Nanobody side chains at the surface of an IS21-like transposase

The target was an Actinomycetes protein annotated as transposase for insertion sequence element IS21-like C-terminal domain-containing protein.

Target sequence: MRVQRRVGSRGWIAVAGQRIGVGIGHAGATVTVEEADGTFLITCTGQVVAEVARTTGKPIARFKVRKPQH

Starting nanobody, numbered sequentially: QVQLVESGGGLVQTGDSLRLSCAASGRIDSNTVLGWFRQAPGKERELVAAISLRRNREYYADFAKGRFTISRDNAKNMLYLRMSSLKPEDTAVYYCAAIEIVYRGGGFNAKHYWGQGTQVTVSS

The predicted pose of the binder on its target:
């Protein structure tokens, strides 16, 4: 399963209700999340950024949900 | 301190199979992700497949699922990519990579080692 996420201003993304700190150096970038057997591999511009265990059972949304302004 | 050398690229026809090889020299520790990336002309480099030694997992890009297989020979320090049912859109330079990932309070650092790349060209 592959989805894209925009990195928040504090260096986080959200996948399946899980917050993942990928680092403030990636703020504003779009990352790709690949899932395999309960782990996520996160890449950006053809480089690996992070690999973390999935900690939630929520489905992975196929489309990005934009946050409300405010 | 890891050197990577790819081989096995070439010109093939649509529907062919091809196996890419990557010889690693130097130490590969348990925090390493090994992977294949590709870059087609005018496109960004993209993940093809990866083996995580950290988490004992294999990852595949959607376009590779069902057609490509990543594998590793620990004794020989080799990483492979078996590609089957090749299509013209698979034409790219394929890069082997070793990525050392460490978590430091609040974030990850990933050190990348890249090979020189091997050209795969798929004609129709």
């Amino acid at each position: 399963m592959r989805v894209q996420r925009r990195v928040g201003s504090r260096g986080w993304i959200a996948v399946a209700g899980q917050r993942i700190g990928v680092g403030i150096g990636h703020a504003g970038a779009t990352v790709t999340v690949e899932e395999a057997d309960g782990t996520f591999l996160i890449t950006c511009t053809g480089q690996v950024v992070a690999e973390v265990a999935r900690t939630t059972g929520k489905p992975i949304a196929r489309f990005k949900v934009r946050k409300p302004q405010h | 301190q890891v050197q990577l050398v790819e081989s096995g690229g070439g010109l093939v026809q649509t529907g062919d199979s091809l196996r890419l090889s990557c010889a690693a020299s130097g130490r590969i520790d348990s925090n390493t992700v090994l992977g294949w990336f590709r870059q087609a002309p005018g496109k960004e480099r993209e993940l093809v497949a990866a083996i995580s030694l950290r988490r004992n997992r294999e990852y595949y890009a959607d376009f590779a699922k069902g057609r490509f297989t990543i594998s590793r020979d620990n004794a020989k320090n080799m990483l492979y990519l078996r590609m089957s049912s090749l299509k013209p859109e698979d034409t790219a330079v394929y890069y082997c990579a070793a990525i050392e990932i460490v978590y430091r309070g609040g974030g990850f650092n990933a050190k990348h080692y890249w090979g020189q790349g091997t050209q795969v060209t798929v004609s129709s």

All structures and binding effects here were predicted by computation, and none was measured.

The first mutant put leucine in place of the nanobody's Ser52, tyrosine in place of Arg57 and lysine in place of Tyr59, all in CDR2, plus serine in place of Gly106 in CDR3. Ser52 and Tyr59 had hydrogen-bonded to target Glu51, Tyr59 also to Thr39, and Arg57 to the Asp37 backbone, while Gly106 grazed Gly21 and Gly23. Predicted binding was greatly reduced. No reliable pose emerged, perhaps because several polar contacts were disturbed together.

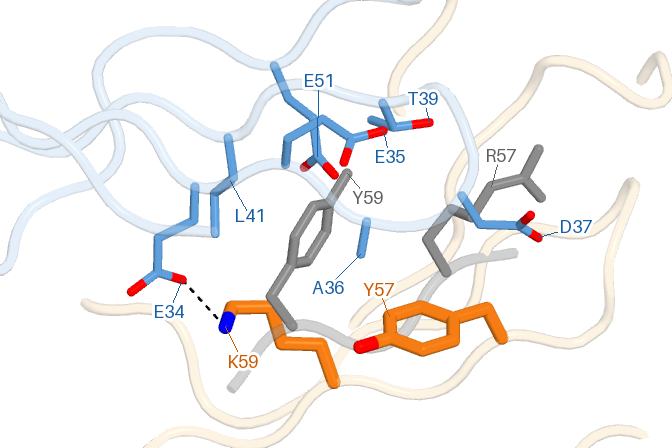
Lysine in place of Tyr59 and tyrosine in place of Arg57 near target Asp37, Thr39 and Glu51, with old side chains gray, new ones orange and target residues blue. In every panel, a dashed line is a polar contact in that particular model; some don't hold up in repeat predictions, and the text doesn't count them.

Proline in place of Ala110 changed a CDR3 residue that brushed target Val48 and Val49. Predicted binding was essentially unchanged, and the starting design remained the current lead. The ring rested against Val49, a suitable nonpolar partner, but brought no clear benefit.

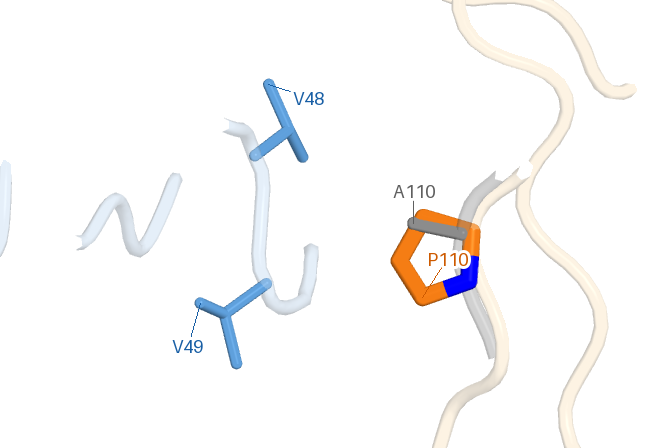
Proline in place of Ala110, beside target Val48 and Val49.

Next came leucine in place of Ile99, a CDR3 residue lying against target Val48. The modelled interface deteriorated sharply. The complex could not be placed reliably. These side chains are isomers, so shape or backbone preference probably mattered.

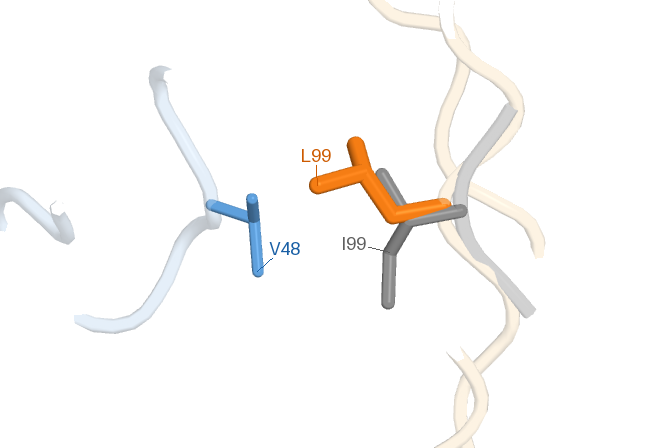
Leucine in place of Ile99 near target Val48, laid onto the earlier design's pose.

Leucine in place of Ala110 revisited the light contact with target Val48 and Val49. The modelled interaction got much weaker. No dependable pose remained, suggesting room for compact alanine or proline but not for a longer, branched side chain.

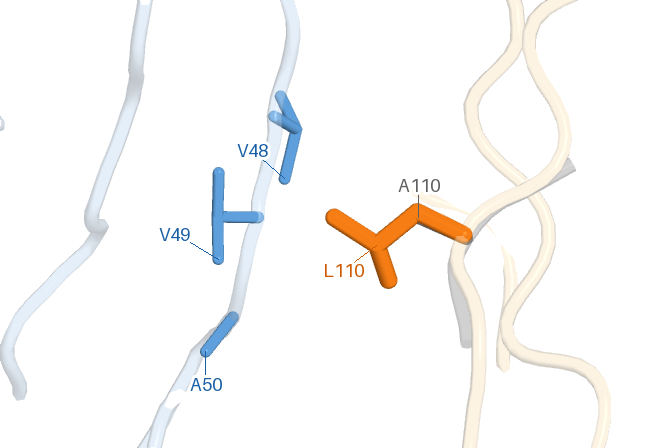
Leucine in place of Ala110 near target Val48, Val49 and Ala50, laid onto the earlier design's pose.

Tryptophan in place of Arg55 altered a CDR2 residue spread across target Thr39, Glu51, Val52 and Ala53. Predicted binding stayed about the same, and the swap was not kept. Tryptophan covered that patch except for Val52, so a positive charge seemed dispensable here.

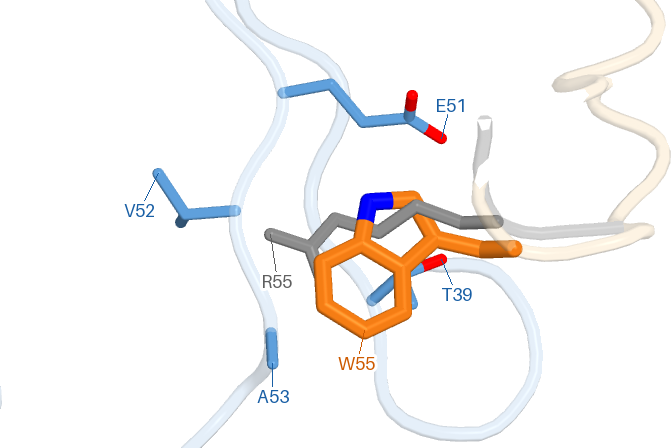
Tryptophan in place of Arg55, with target Thr39, Glu51, Val52 and Ala53.

Another mutant combined isoleucine in place of Glu58, proline in place of Ile99, valine in place of Ile101 and serine in place of Gly106. Both original isoleucines had leaned on target Val48, while Glu58 skimmed Ala36 and Gly106 skimmed Gly21 and Gly23. The modelled interface deteriorated severely. There was no trustworthy pose. Lost nonpolar contact or a distorted CDR3 could be responsible, but no swap was isolated.

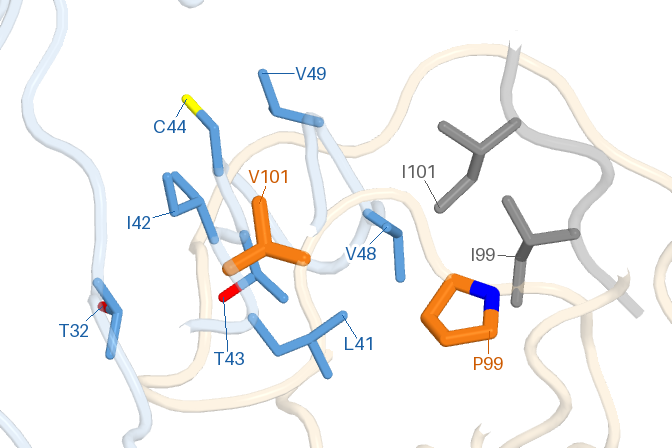
Valine in place of Ile101 and proline in place of Ile99 near target Leu41, Val48 and Val49, laid onto the earlier design's pose.

Valine in place of Gly107 added a side chain where CDR3 just reached target Gly21. The modelled interface improved, and this mutant became the current lead. Valine itself only brushed Gly21, Val22 and Gly23, but the neighboring Phe108 gained contact with target Ile20 and Glu51 and a backbone-to-backbone hydrogen bond with Gly21. Replacing flexible glycine may have settled the loop against the target.

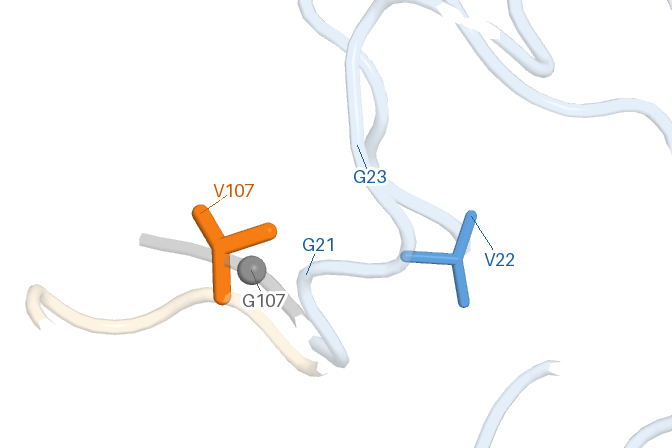
Valine in place of Gly107, beside target Gly21, Val22 and Gly23.

The following mutant carried isoleucine in place of Val33 in CDR1, tyrosine in place of Arg54, lysine in place of Arg57 and asparagine in place of Phe108. Val33 had grazed target Glu51, Arg54 formed a salt bridge with it, Arg57 bonded to the Ala36 and Asp37 backbone, and Phe108 covered Ile20, Ala50, Glu51 and Val52. Predicted binding was reduced. Ile33 reached Glu51 and Lys57 still held Asp37, but Tyr54 made no lasting contact. Asn108 kept Gly21 and Ala50 while giving up Ile20, Glu51 and Val52. A small polar group plausibly suited that greasy patch poorly, though the swaps could not be separated.

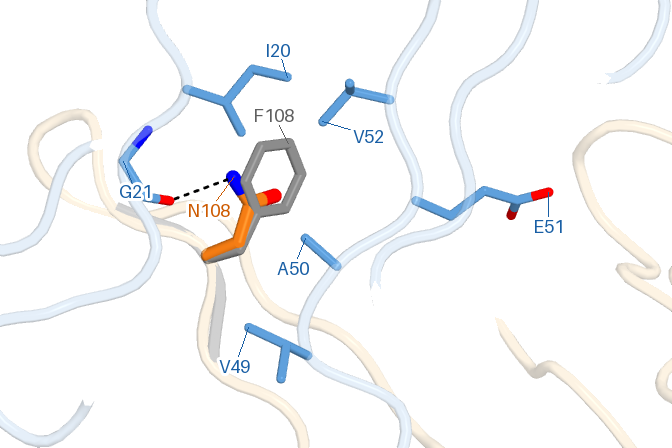
Asparagine in place of Phe108, with target Ile20, Gly21, Ala50 and Val52.

Aspartate in place of Ser30 came with glycine in place of Val107, tyrosine in place of Phe108 and asparagine in place of His112. Ser30 had no stable target contact, Val107 and Phe108 sat by target Gly21, and His112 lay against Gln47 and Val48. The modelled interaction got weaker. Tyr108 retained most of phenylalanine's contacts, including the Gly21 bond, while Asn112 kept a bond to the Val48 backbone but no longer nestled against that residue. Undoing the helpful valine probably contributed.

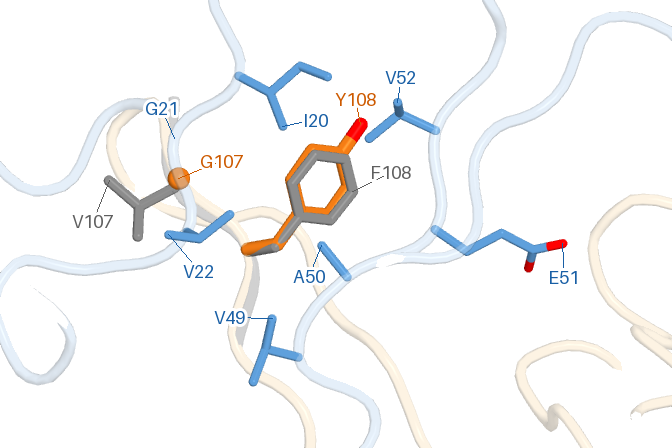
Tyrosine in place of Phe108 and glycine in place of Val107, near target Ile20, Gly21, Ala50 and Val52.

A further mutant had proline in place of Arg54, lysine in place of Arg55, asparagine in place of Arg57 and phenylalanine in place of Ile99. The arginines had engaged the target around Asp37, Thr39 and Glu51, and Ile99 touched Val48. The modelled interface deteriorated. Pro54 and Lys55 made no persistent contacts, and Asn57 only faint ones. Phe99 met Gln47 and Val48, but the nanobody's His112 lost Val48. The loosened CDR2 was one likely cause.

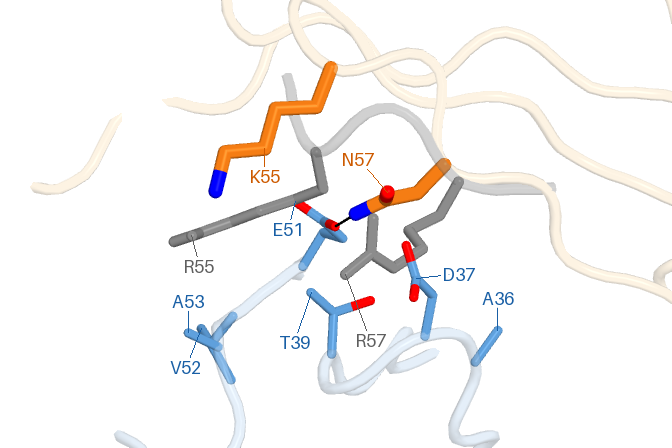
Asparagine in place of Arg57 and lysine in place of Arg55, near target Asp37, Thr39, Glu51 and Ala53.

Leucine in place of Val33 was combined with tyrosine in place of Arg55, lysine in place of Arg57 and proline in place of Ala110. Val33 had skimmed target Glu51, Arg55 covered Thr39, Glu51 and Ala53, Arg57 bonded to the Ala36 and Asp37 backbone, and Ala110 brushed Val48 and Val49. The modelled interaction got stronger, making this the current lead, with Val107 retained. Leu33 reached Leu41 and Glu51, Tyr55 added Val52 and a hydrogen bond to the Ala53 backbone, Lys57 held Asp37, and Pro110 met Val49. In the framework, Tyr60 and Asp62 picked up target Arg2 through a hydrogen bond and a salt bridge, respectively. These gains apparently outweighed the loss of Arg54's salt bridge to target Glu51. No single swap could be credited, and proline alone had been neutral earlier.

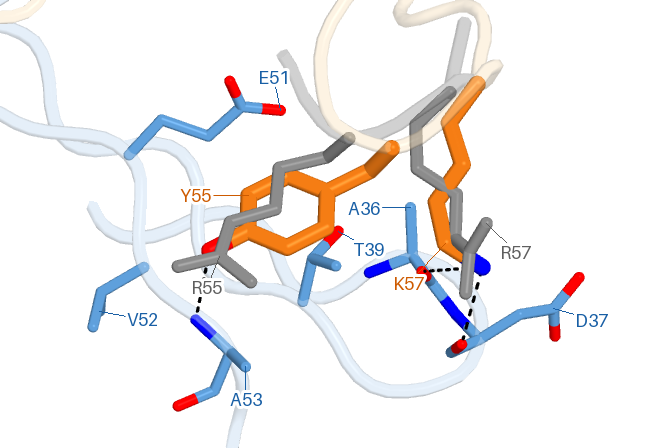
Tyrosine in place of Arg55 and lysine in place of Arg57, with target Asp37, Thr39, Glu51, Val52 and Ala53.

Aspartate in place of Ser52 changed a hydrogen-bond partner of target Glu51. Predicted binding was drastically reduced. No credible pose was found, probably because the swap put a larger, negative group beside another carboxylate.

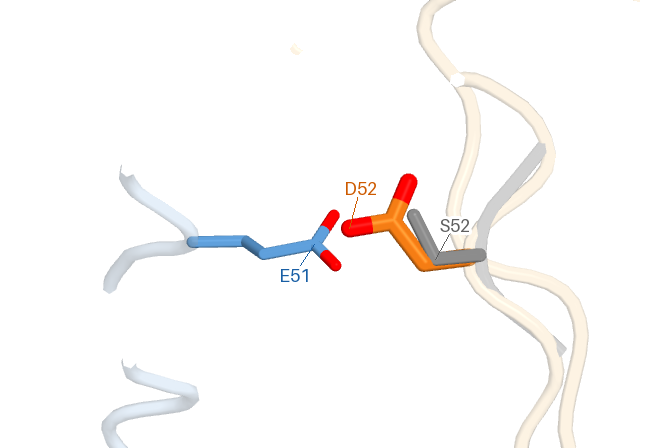
Aspartate in place of Ser52 near target Glu51, laid onto the earlier design's pose.

With leucine in place of Gly106, the swap fell on a CDR3 residue that grazed target Gly21. The modelled interaction got weaker. Leucine only skimmed Trp12 and Gly21, and the nanobody's Leu33 lost target Glu51. The contacts did not clearly explain the result, though the loop may need glycine's flexibility here.

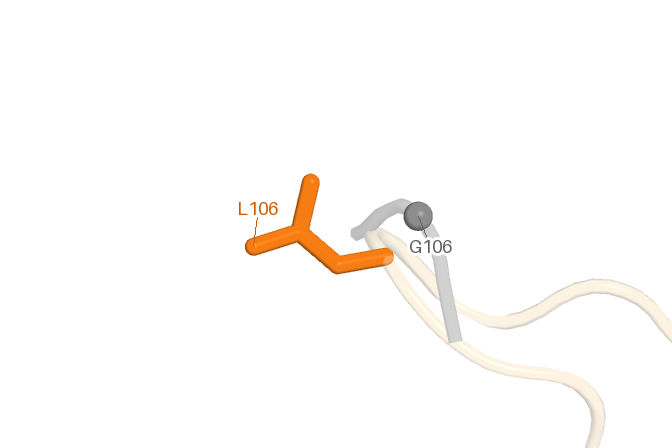
Leucine in place of Gly106, with no target residue near enough to be drawn.

Valine in place of Lys57 accompanied lysine in place of Tyr59, phenylalanine in place of Ile101 and glutamine in place of Val107. Lys57 had bonded to target Asp37 and Tyr59 to Thr39 and Glu51, while Ile101 now leaned on Glu51 and Val107 brushed Gly21 through Gly23. The modelled interface deteriorated dramatically. No convincing pose survived, perhaps because both loops were disturbed at once.

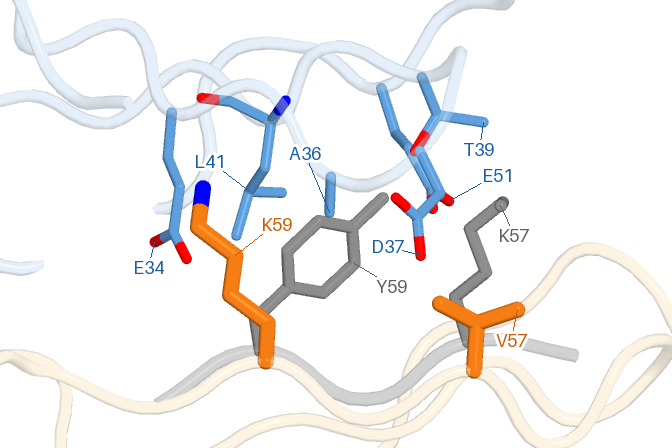
Lysine in place of Tyr59 and valine in place of Lys57 near target Asp37, Thr39 and Glu51, laid onto the earlier design's pose.

Histidine in place of Ser52 offered a different polar group at the hydrogen bond to target Glu51. Predicted binding was strongly reduced. Histidine hardly reached the glutamate, while the nanobody's Leu33 lost target Leu41 and Glu51 and its Tyr55 lost Thr39. Every replacement tried here was larger than serine, suggesting a tight space.

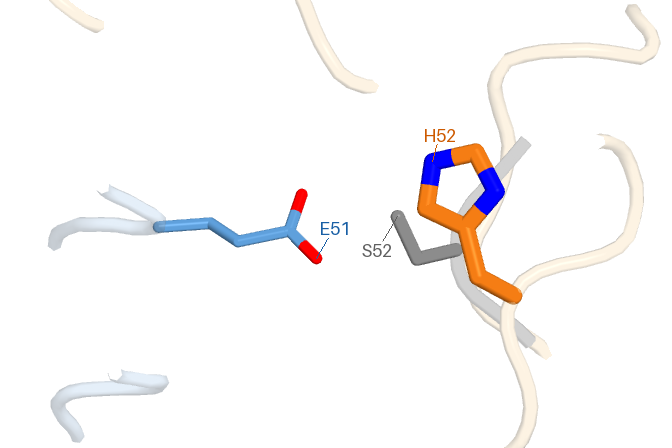
Histidine in place of Ser52, beside target Glu51.

Arginine in place of Tyr59 replaced a ring that touched target Glu34, Ala36 and Leu41 and hydrogen-bonded to Thr39 and Glu51. Predicted binding was roughly unchanged, so the current lead stood. Arginine kept Thr39 and Leu41 and formed a salt bridge with Glu34, which may have offset losing the Glu51 bond.

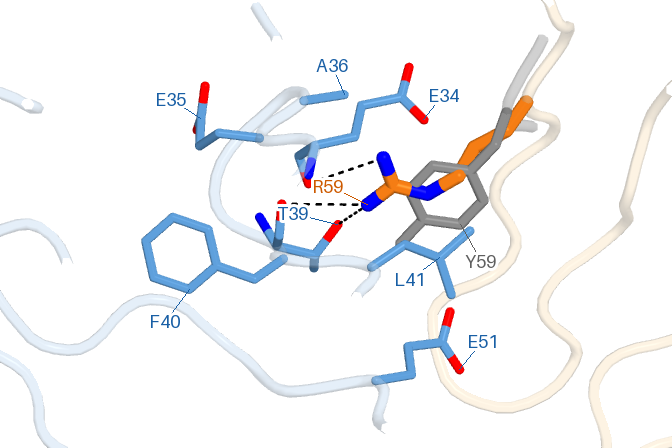
Arginine in place of Tyr59, with target Glu34, Thr39, Leu41 and Glu51.

The best design overall differed from the start by Leu33, Tyr55, Lys57, Val107 and Pro110. Its predicted binding was greatly improved, although confidence in the modelled interface was only moderate.

Final nanobody: QVQLVESGGGLVQTGDSLRLSCAASGRIDSNTLLGWFRQAPGKERELVAAISLRYNKEYYADFAKGRFTISRDNAKNMLYLRMSSLKPEDTAVYYCAAIEIVYRGGVFNPKHYWGQGTQVTVSS

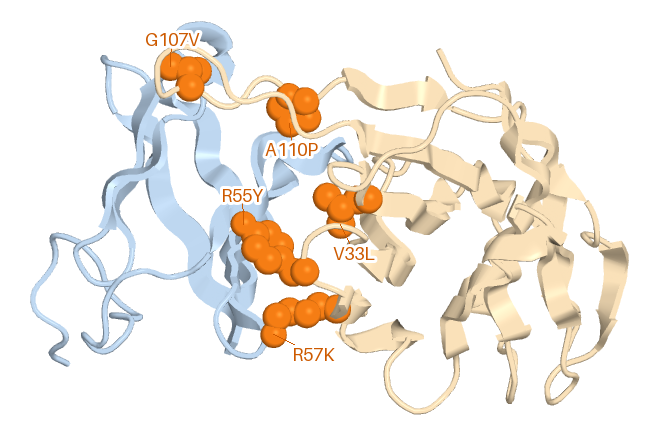
The whole final complex, with the target pale blue, the nanobody pale orange and side chains that differ from the start as orange spheres.

The predictions favored a small hydrogen-bond donor, serine, at nanobody position 52, facing target Glu51. Nearby they favored tyrosine or arginine at 59 to engage Thr39 and Leu41, a broad side chain such as tyrosine at 55 over Thr39 and Ala53, and lysine or arginine at 57 for the Asp37 backbone. Leucine at 33 was supported only in combination.

In CDR3, the predictions favored isoleucine at 99 and histidine at 112 against target Val48, phenylalanine at 108 over Ile20, Ala50 and Val52, and compact alanine or proline at 110. Valine at 107 was the only swap to improve predicted binding alone. The clearest things to avoid were bulk or negative charge at 52 and leucine at 99, 106 or 110. Lysine at 59 was also suspect, though it was never tested by itself.